# Nanobody variants against bacterial ribosomal protein bS6

The target was bS6, a protein of the bacterial small ribosomal subunit, and the binder was a 119-residue nanobody (VHH). All structures, and all verdicts on whether a swap raised, lowered or preserved binding, were computed rather than measured.

Target sequence: MNKYEAMFIVNPDLPEEERKALFGQINDAVIKNKGAVSQSAVWSEKRKLIFAIKKHQEGVFYLINFNLDPEAITELGRIYKLNENILRVLMLKVK

Starting nanobody: EVQLVESGGGVVQPGGSLRLSCAASGFTLSDGNIYWYRQAAGIERELIASIIFGGFILYVDSVKGRFTISRDNSENTMYLQMNSLRAEDTGLYYCAAHFDDDDGGKLYWGQGTLVTVSS

Backbone model:
């Protein structure tokens, strides 16, 4: 397994309950792909974007650290890109 | 060849300040995502500050308000200004960069600069 970090910009207009559920879905996608989430945190509350993303002028920034087999990273990326409430994702291999 | 070279580490007393520099060559810093990580003895490296997606500046809560990440595009250099230093800030500090890679893309790393905060 490799160590990864993922930084998400998520839909700022979700009610708090739905935003928390989305964070759960983000983490569950790692687990369903045989990975493990080691840390998660909201890095920034609602913040203006330099340019609109999926018609949103603001976003909420969420960070996870996780372990995943590198063969699953492409499928994980596909899952995140299909979610309309995930405006942007950046996944980095840390080591 | 992509290179990142850190400097500015040293020994400082609690409450003091240091500025770390990271000179980049082989790519243009303004075209990429840039980061500072730190590693205390016996723990994994942790991301502490970043400039991503063309200008979003993010900090981990433990350094927010004390550390400032910046870059000088004319010098192709990034910086970490560290104020109000605490003993728990002691560690090896790494700059890193990432540009235009696929999902799971590679970070380029500097060799690290040591910061020791001791009374």
């Amino acid at each position: 397994m490799n160590k990864y970090e993922a930084m998400f910009i998520v839909n700022p207009d979700l009610p708090e309950e739905e935003r928390k559920a989305l964070f759960g879905q983000i983490n569950d996608a790692v687990i369903k792909n045989k990975g493990a989430v080691s840390q998660s945190a909201v890095w920034s509350e609602k913040r203006k974007l330099i340019f609109a993303i999926k018609k949103h002028q603001e976003g909420v920034f969420y960070l996870i650290n996780f372990n995943l087999d590198p063969e699953a990273i492409t499928e994980l990326g596909r899952i995140y890109k299909l979610n309309e409430n995930i405006l942007r994702v950046l996944m980095l291999k840390v080591k | 060849e992509v290179q990142l070279v850190e400097s500015g580490g040293g020994v400082v007393q609690p409450g003091g300040s240091l500025r770390l520099s990271c000179a980049a060559s082989g790519f243009t810093l303004s075209d990429g995502n840039i980061y500072w990580y730190r590693q205390a003895a016996g723990i994994e490296r942790e991301l502490i500050a970043s400039i991503i997606f063309g200008g979003f500046i993010l900090y981990v809560d433990s350094v927010k308000g004390r550390f400032t990440i910046s870059r000088d595009n004319s010098e192709n250099t990034m910086y970490l200004q560290m104020n109000s230093l605490r003993a728990e800030d002691t560690g090896l500090y790494y700059c890193a960069a990432h540009f235009d890679d696929d999902d799971g893309g590679k970070l380029y790393w500097g060799q690290g600069t040591l910061v020791t905060v001791s009374s």

Residues are numbered sequentially along each chain, not by an antibody scheme.

The site on bS6 lay mostly on strands, which presented the largely hydrophobic Met7, Ile9, Trp43, Phe61, Leu90, Met91, Leu92 and Val94 alongside the charged Lys3, Glu5 and Arg88. A loop from Arg47 to Phe51 and part of a helix completed it.

In the starting model, the binder's CDR2 covered that loop and nearby strand residues, CDR1 touched target Met7 and Leu92, and CDR3 paired with the target backbone at Met91 and Lys93. From the framework, Tyr37 hydrogen-bonded to target Glu5 and Glu44 formed a salt bridge with target Lys3.

## N33W

N33W was a large predicted loss for binding relative to the start. Asn33 in CDR1 had only grazed target Leu90, and the tryptophan mutant could not be placed on the target with confidence. A light contact need not mean spare room, and the indole may have been too large. The starting design was retained.

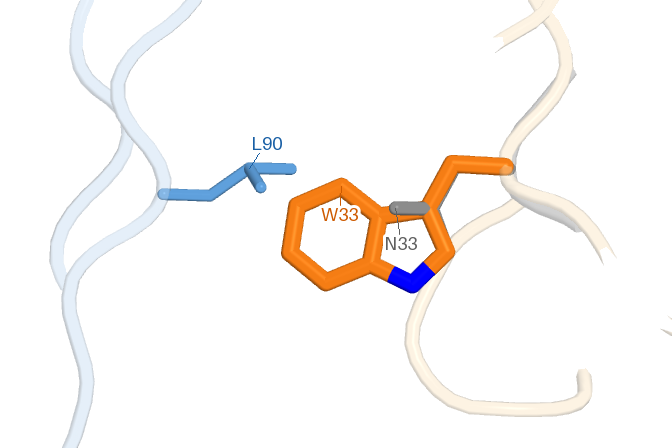
N33W laid onto the earlier design's pose near target Leu90, with the old side chain gray, the new one orange and the target blue. In every panel, a dashed line is a polar contact in that particular model; the discussion ignores those that don't recur across predictions.

## Y59M/L107F

With Y59M/L107F introduced into the binder, binding was predicted to weaken sharply. Tyr59 in CDR2 had brushed target Trp43, while Leu107 in CDR3 had rested on target Leu92. No reliable complex emerged, so lost aromatic character at 59 could not be separated from added bulk at 107. Neither swap was kept.

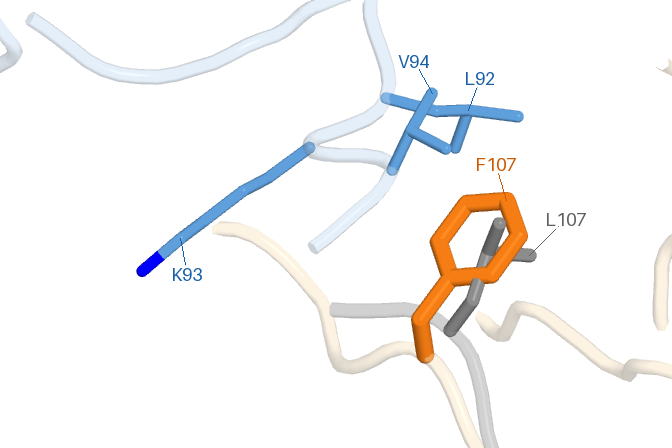
L107F laid onto the earlier pose, beside target Leu92, Lys93 and Val94.

## L58W

The computed outcome of L58W was a large loss of binding. Leu58 in CDR2 had nestled against target Trp43 and Phe61, whereas the mutant's placement was uncertain. The space by these aromatic rings probably suited leucine better than a broad, rigid indole, and leucine stayed.

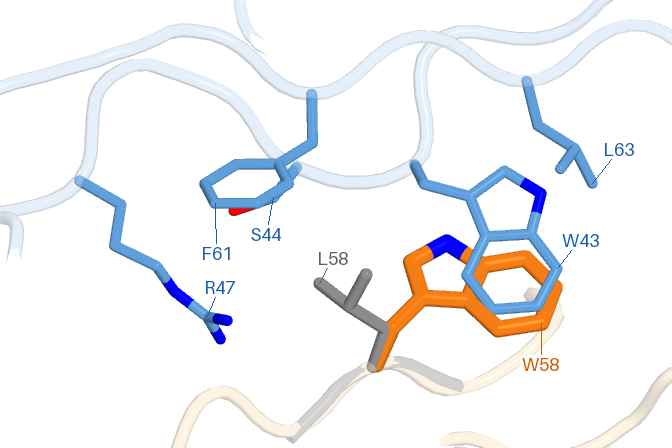
L58W laid onto the earlier pose, among target Trp43, Phe61 and Leu63.

## F56Y

F56Y was a predicted gain for binding. Tyrosine at this CDR2 position preserved phenylalanine's contacts with target Leu49, Ile50 and Phe61 and added a hydrogen bond to the backbone of Ile50. The hydroxyl probably satisfied a polar group on the loop without costing any hydrophobic packing. This mutant became the best design so far.

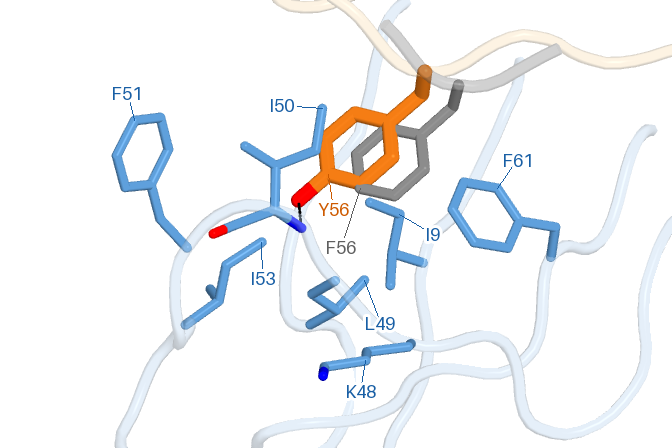
F56Y with target Leu49, Ile50 and Phe61.

## G55F/D103L

When G55F/D103L was added, modelled binding improved. In CDR2, Gly55 had scarcely reached target Ile50, while Phe55 lay against both Ile50 and Phe51. In CDR3, replacing Asp103 with leucine removed a salt bridge to target Lys81, but the new side chain contacted Gly77, Lys81 and Met91.

Elsewhere, binder Leu58 reached target Met7, and binder Asp102 gained a salt bridge with target Arg88 and contact with Leu90. Wider hydrophobic coverage was a plausible cause, though neither swap could be credited alone. Both were carried forward with F56Y.

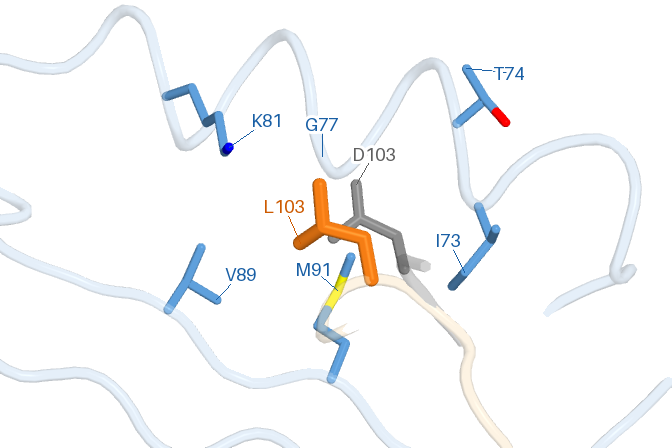
D103L with target Gly77, Lys81 and Met91.

## G105A

The predicted outcome of G105A was a large loss of binding against the best design so far. Gly105 in CDR3 had made a main-chain hydrogen bond with target Lys93, and the alanine mutant had no dependable bound arrangement. Strand pairing here may have required glycine's conformational freedom or its small size. Glycine was retained.

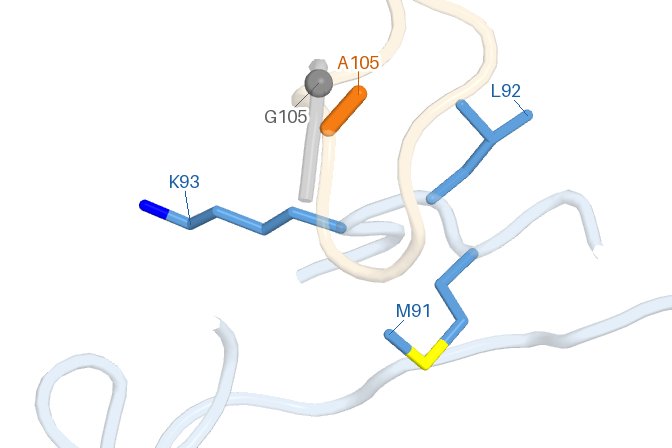
G105A laid onto the earlier pose, along target Met91, Leu92 and Lys93.

## H98G

H98G was binding-neutral in the prediction. His98 in CDR3 had leaned on target Leu92, whereas glycine made no lasting contact. Binder Asp102 also lost its interactions with target Arg88, Leu90 and the Met91 backbone. These contacts apparently contributed little overall, but the swap offered no advantage and was not adopted.

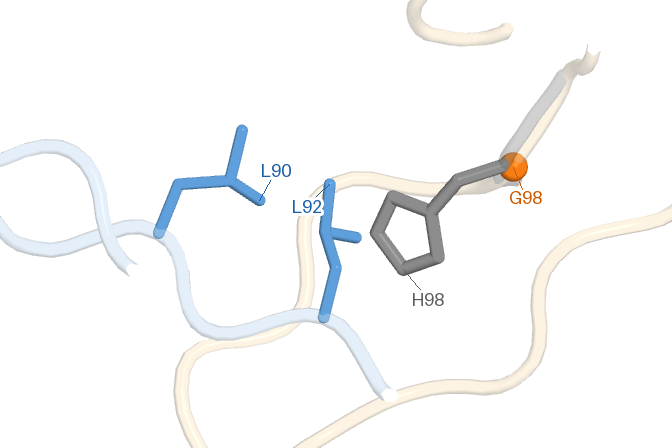
H98G near target Leu90 and Leu92.

## Y56L/Y59R

With Y56L/Y59R in CDR2, binding was expected to weaken greatly. Leucine lacked the ring and hydroxyl with which Tyr56 had engaged the target loop, and arginine put a charge where Tyr59 had skimmed target Trp43. The mutant gave no trustworthy complex, and either swap could have been responsible. Both tyrosines stayed.

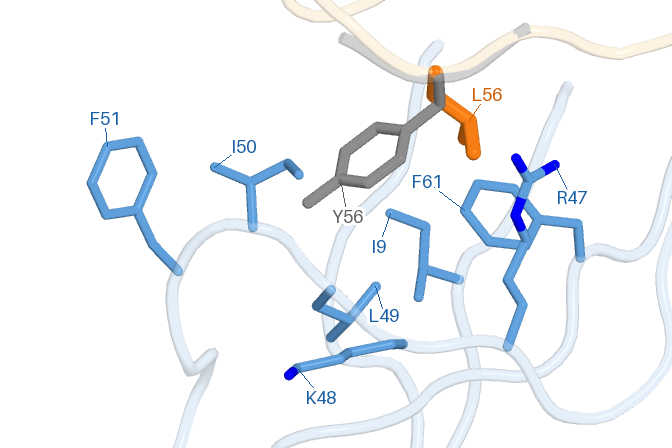
Y56L laid onto the earlier pose, by target Leu49, Ile50 and Phe61.

## F53H/L103V

The modelled outcome of F53H/L103V was a severe loss of binding. Phe53 in CDR2 had covered target Ile9, Arg88 and Leu90, and Leu103 in CDR3 had met target Gly77, Lys81 and Met91. A more polar ring and a shorter side chain could each have eroded that packing, but the mutant's position was too uncertain to tell. The pair was dropped.

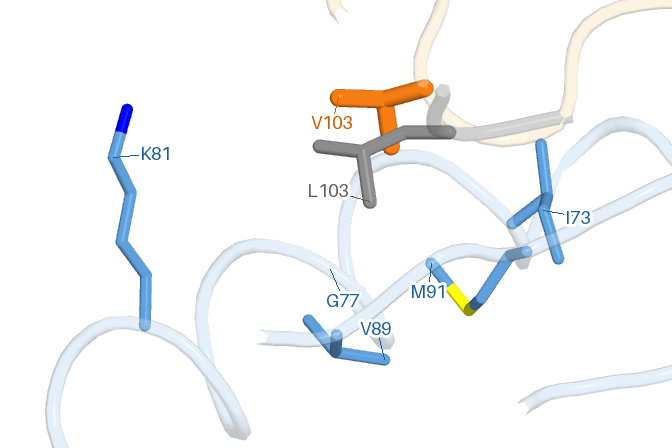
L103V with target Gly77, Lys81 and Met91.

## Y56M/L103K

Y56M/L103K was a large computed loss for binding and was set aside. Methionine could not reproduce the hydrogen bond from binder Tyr56 to the target loop, and lysine at 103 would have brought a positive charge near target Lys81. Both explanations remained inferences, since no convincing bound structure was obtained.

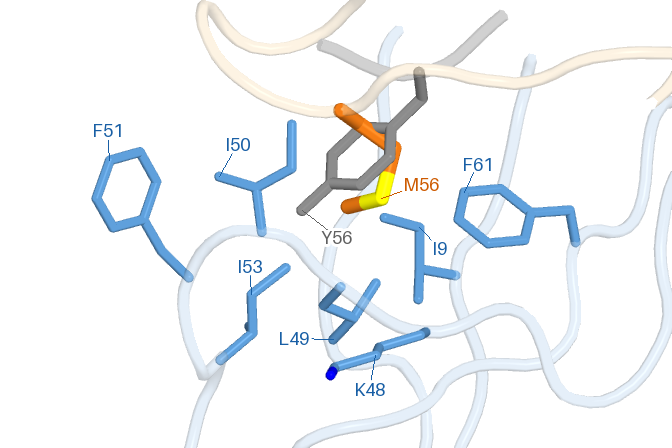
Y56M with target Leu49, Ile50 and Phe61.

## I52L/L103Y

Introducing I52L/L103Y weakened predicted binding sharply. Ile52 in CDR2 had sat against target Met7 and Leu90, where leucine would keep the volume but shift the branch point. Tyrosine at 103 required more room than leucine had near target Gly77 and Met91. The mutant did not settle into a clear binding mode, leaving the cause unresolved, and neither swap was kept.

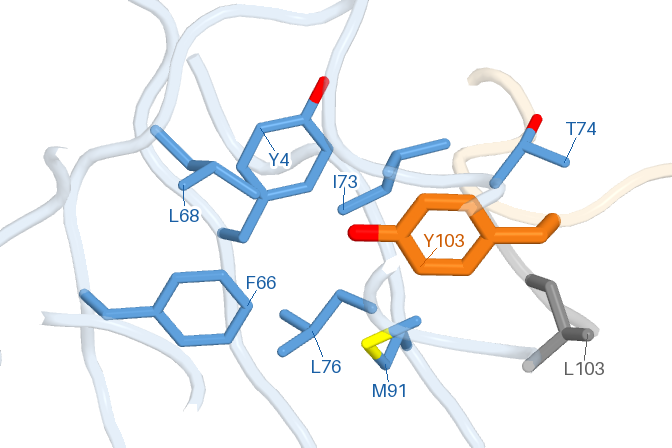
L103Y laid onto the earlier pose, near target Tyr4, Ile73, Thr74 and Met91.

## N33L

The predicted outcome of N33L was a large loss of binding. Although leucine was a chemical match for target Leu90, which binder Asn33 lightly touched, the complex could not be modelled reliably. Together with N33W, this suggested that a small polar residue mattered here, perhaps for the shape of CDR1. Asparagine stayed.

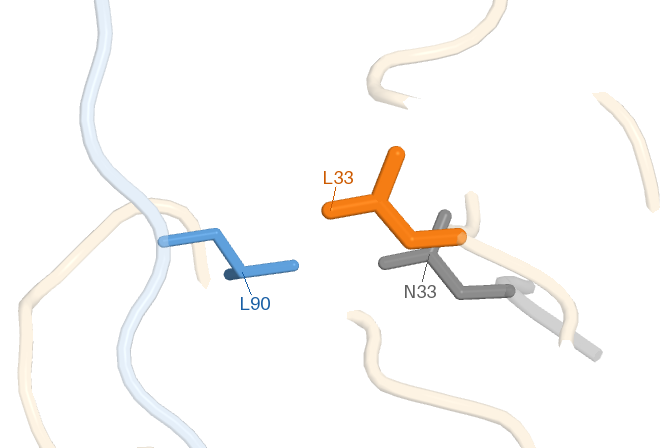
N33L beside target Leu90.

## G104V

G104V was a modelled gain for binding. Gly104 in CDR3 had offered a backbone hydrogen bond to target Met91, whereas valine fitted against target Tyr4, Ile73, Met91, Leu92 and Lys93. The backbone bond to Met91 passed to binder Gly105, and binder Asp102 lost its contacts with target Arg88, Leu90 and Met91.

Filling a largely hydrophobic patch between strands and helix apparently outweighed those losses. The swap joined F56Y and G55F/D103L in the best design so far.

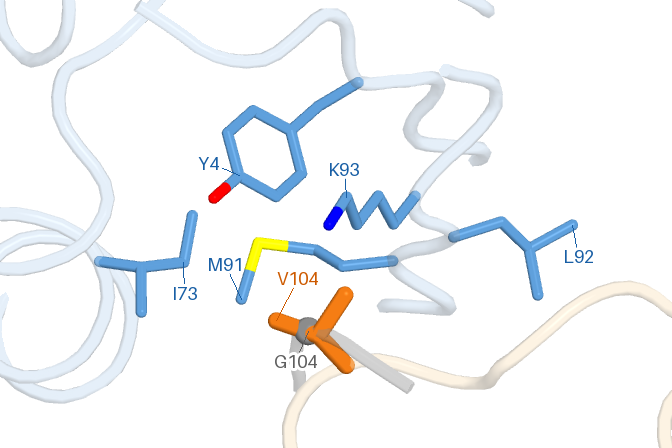
G104V with target Tyr4, Ile73, Met91, Leu92 and Lys93.

## L58Q

With L58Q introduced, binding was predicted to fall steeply. Binder Leu58 had contacted target Met7, Trp43 and Phe61, and the glutamine mutant found no well-defined placement. Burying an amide among those side chains was probably costly. Along with L58W, this suggested that both size and hydrophobicity mattered, and leucine was kept.

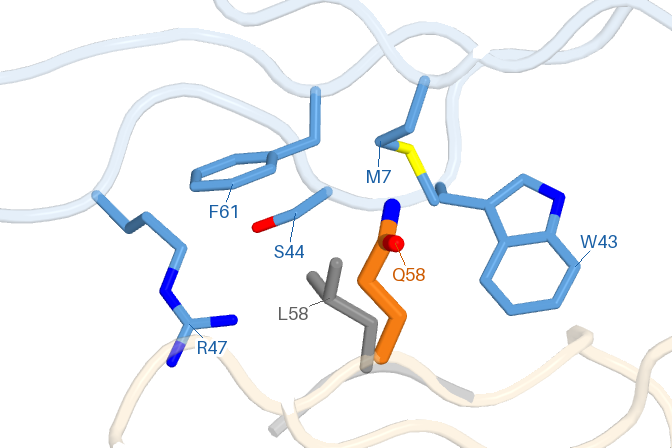
L58Q laid onto the earlier pose, among target Met7, Trp43 and Phe61.

## H98F

The computed outcome of H98F was a large loss of binding. Binder His98 had rested against target Leu92, but the mutant's contacts could not be established. Because glycine had been tolerated in an earlier background, the larger, nonpolar ring seemed a likelier problem than the absence of histidine. His98 remained.

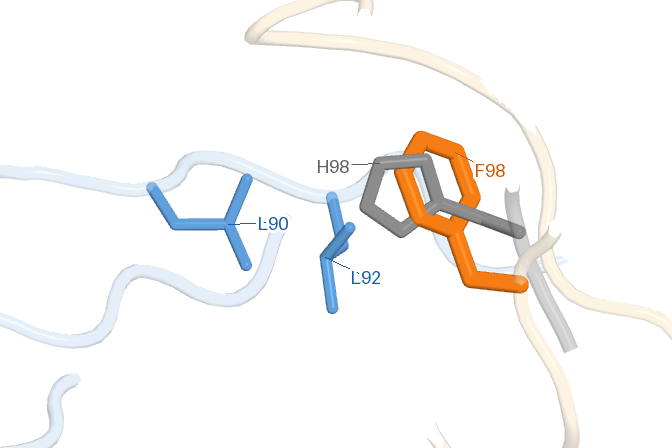
H98F near target Leu90 and Leu92.

## Y35L/L103Y

Y35L/L103Y was a predicted loss for binding. In CDR1, Leu35 only grazed target Leu92, which Tyr35 had pressed against. In CDR3, Tyr103 exchanged leucine's contacts, by then with target Thr74 and Met91, for packing at Gly77 and Lys81 and a hydrogen bond to the Gly77 backbone. Binder Ile52 also regained target Met7. The new contacts apparently did not repay the lost packing, though neither swap was isolated. Both were discarded.

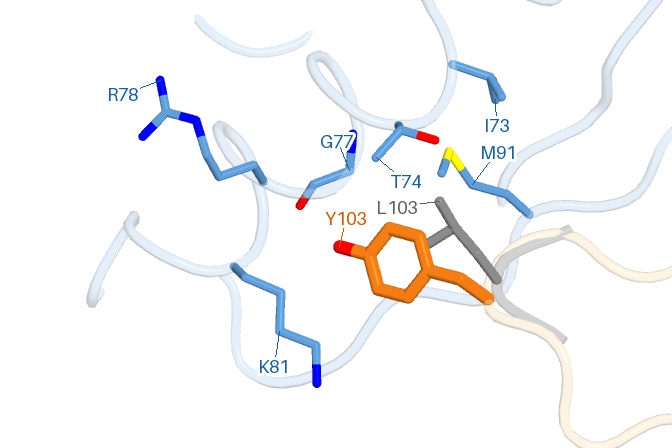
L103Y with target Thr74, Gly77, Lys81 and Met91.

## Y35W

When Y35W was introduced, modelled binding weakened greatly. Tryptophan kept this CDR1 position's contact with target Leu92 and also reached Leu90, while binder Ile52 lost its own contact with Leu90. The larger ring may have crowded its neighbour, although that exchange hardly explained so large a loss. Tyrosine stayed.

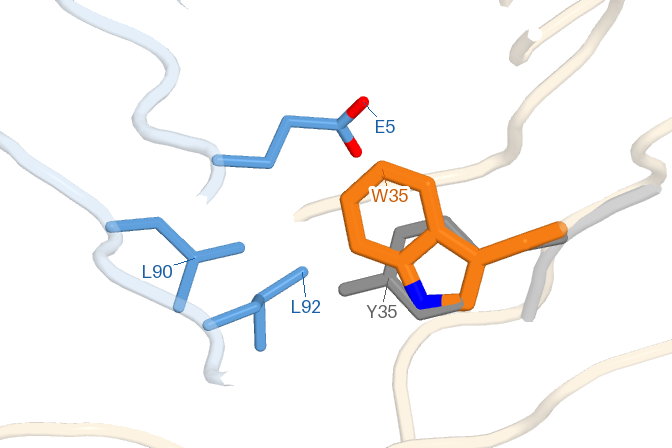
Y35W with target Glu5, Leu90 and Leu92.

## F55D

The predicted outcome of F55D was no real change in binding. Aspartate at this CDR2 position touched target Ile50, as phenylalanine had. Tolerance of such different side chains suggested a partly exposed position where the ring was dispensable in this background. The swap was not carried forward.

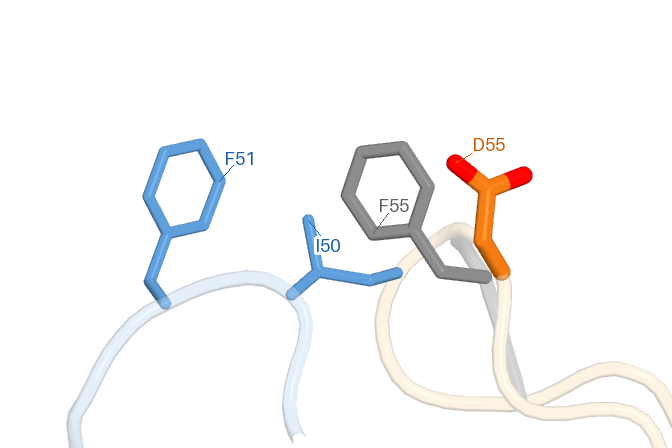
F55D beside target Ile50 and Phe51.

## The final design: G55F/F56Y/D103L/G104V

The best design overall carried G55F/F56Y/D103L/G104V. It was predicted to bind far better than the start, and its interface was modelled with confidence.

Final sequence: EVQLVESGGGVVQPGGSLRLSCAASGFTLSDGNIYWYRQAAGIERELIASIIFGFYILYVDSVKGRFTISRDNSENTMYLQMNSLRAEDTGLYYCAAHFDDDLVGKLYWGQGTLVTVSS

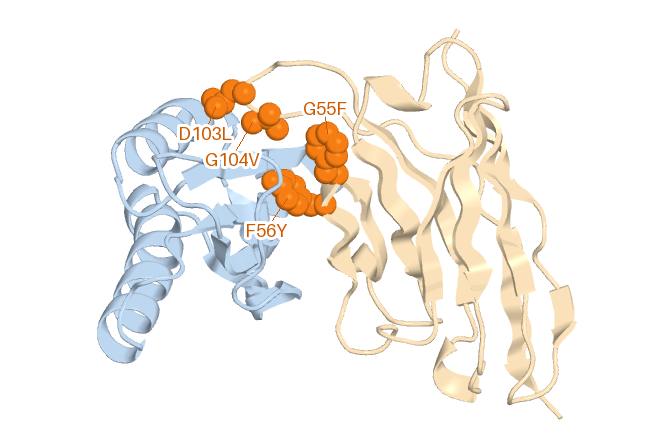
The whole final complex, with bS6 pale blue, the nanobody pale orange and the side chains that differ from the start as orange spheres.

## What bS6 wanted from a binder

The predictions favored closely fitted hydrophobic side chains backed by hydrogen bonds to the target's main chain. In CDR2, that meant tyrosine at 56 to engage the loop at target Ile50, and leucine at 58 against target Met7, Trp43 and Phe61. In CDR3, it meant valine at 104 by target Tyr4 and Ile73, followed by glycine at 105 to pair with the strand. In CDR1, tyrosine was preferred at 35, over target Leu92.

Binder Ile52, Phe53, Leu103 and Leu107 supplied further nonpolar packing, but were changed only in pairs, so their individual requirements were less certain. Framework residues Tyr37, Glu44, Leu47, Val60, Lys64 and Trp109 also contacted the target and were never varied. Position 55 accepted aspartate, and position 98 accepted glycine.

The predictions disfavored extra bulk at binder positions 33, 35, 58, 98 and 105, a polar amide at 58, and the paired swaps that removed the aromatic ring at 56. Added hydrophobic bulk was favored only where the target appeared to have room: valine improved predicted binding at 104, while even alanine sharply weakened it at 105.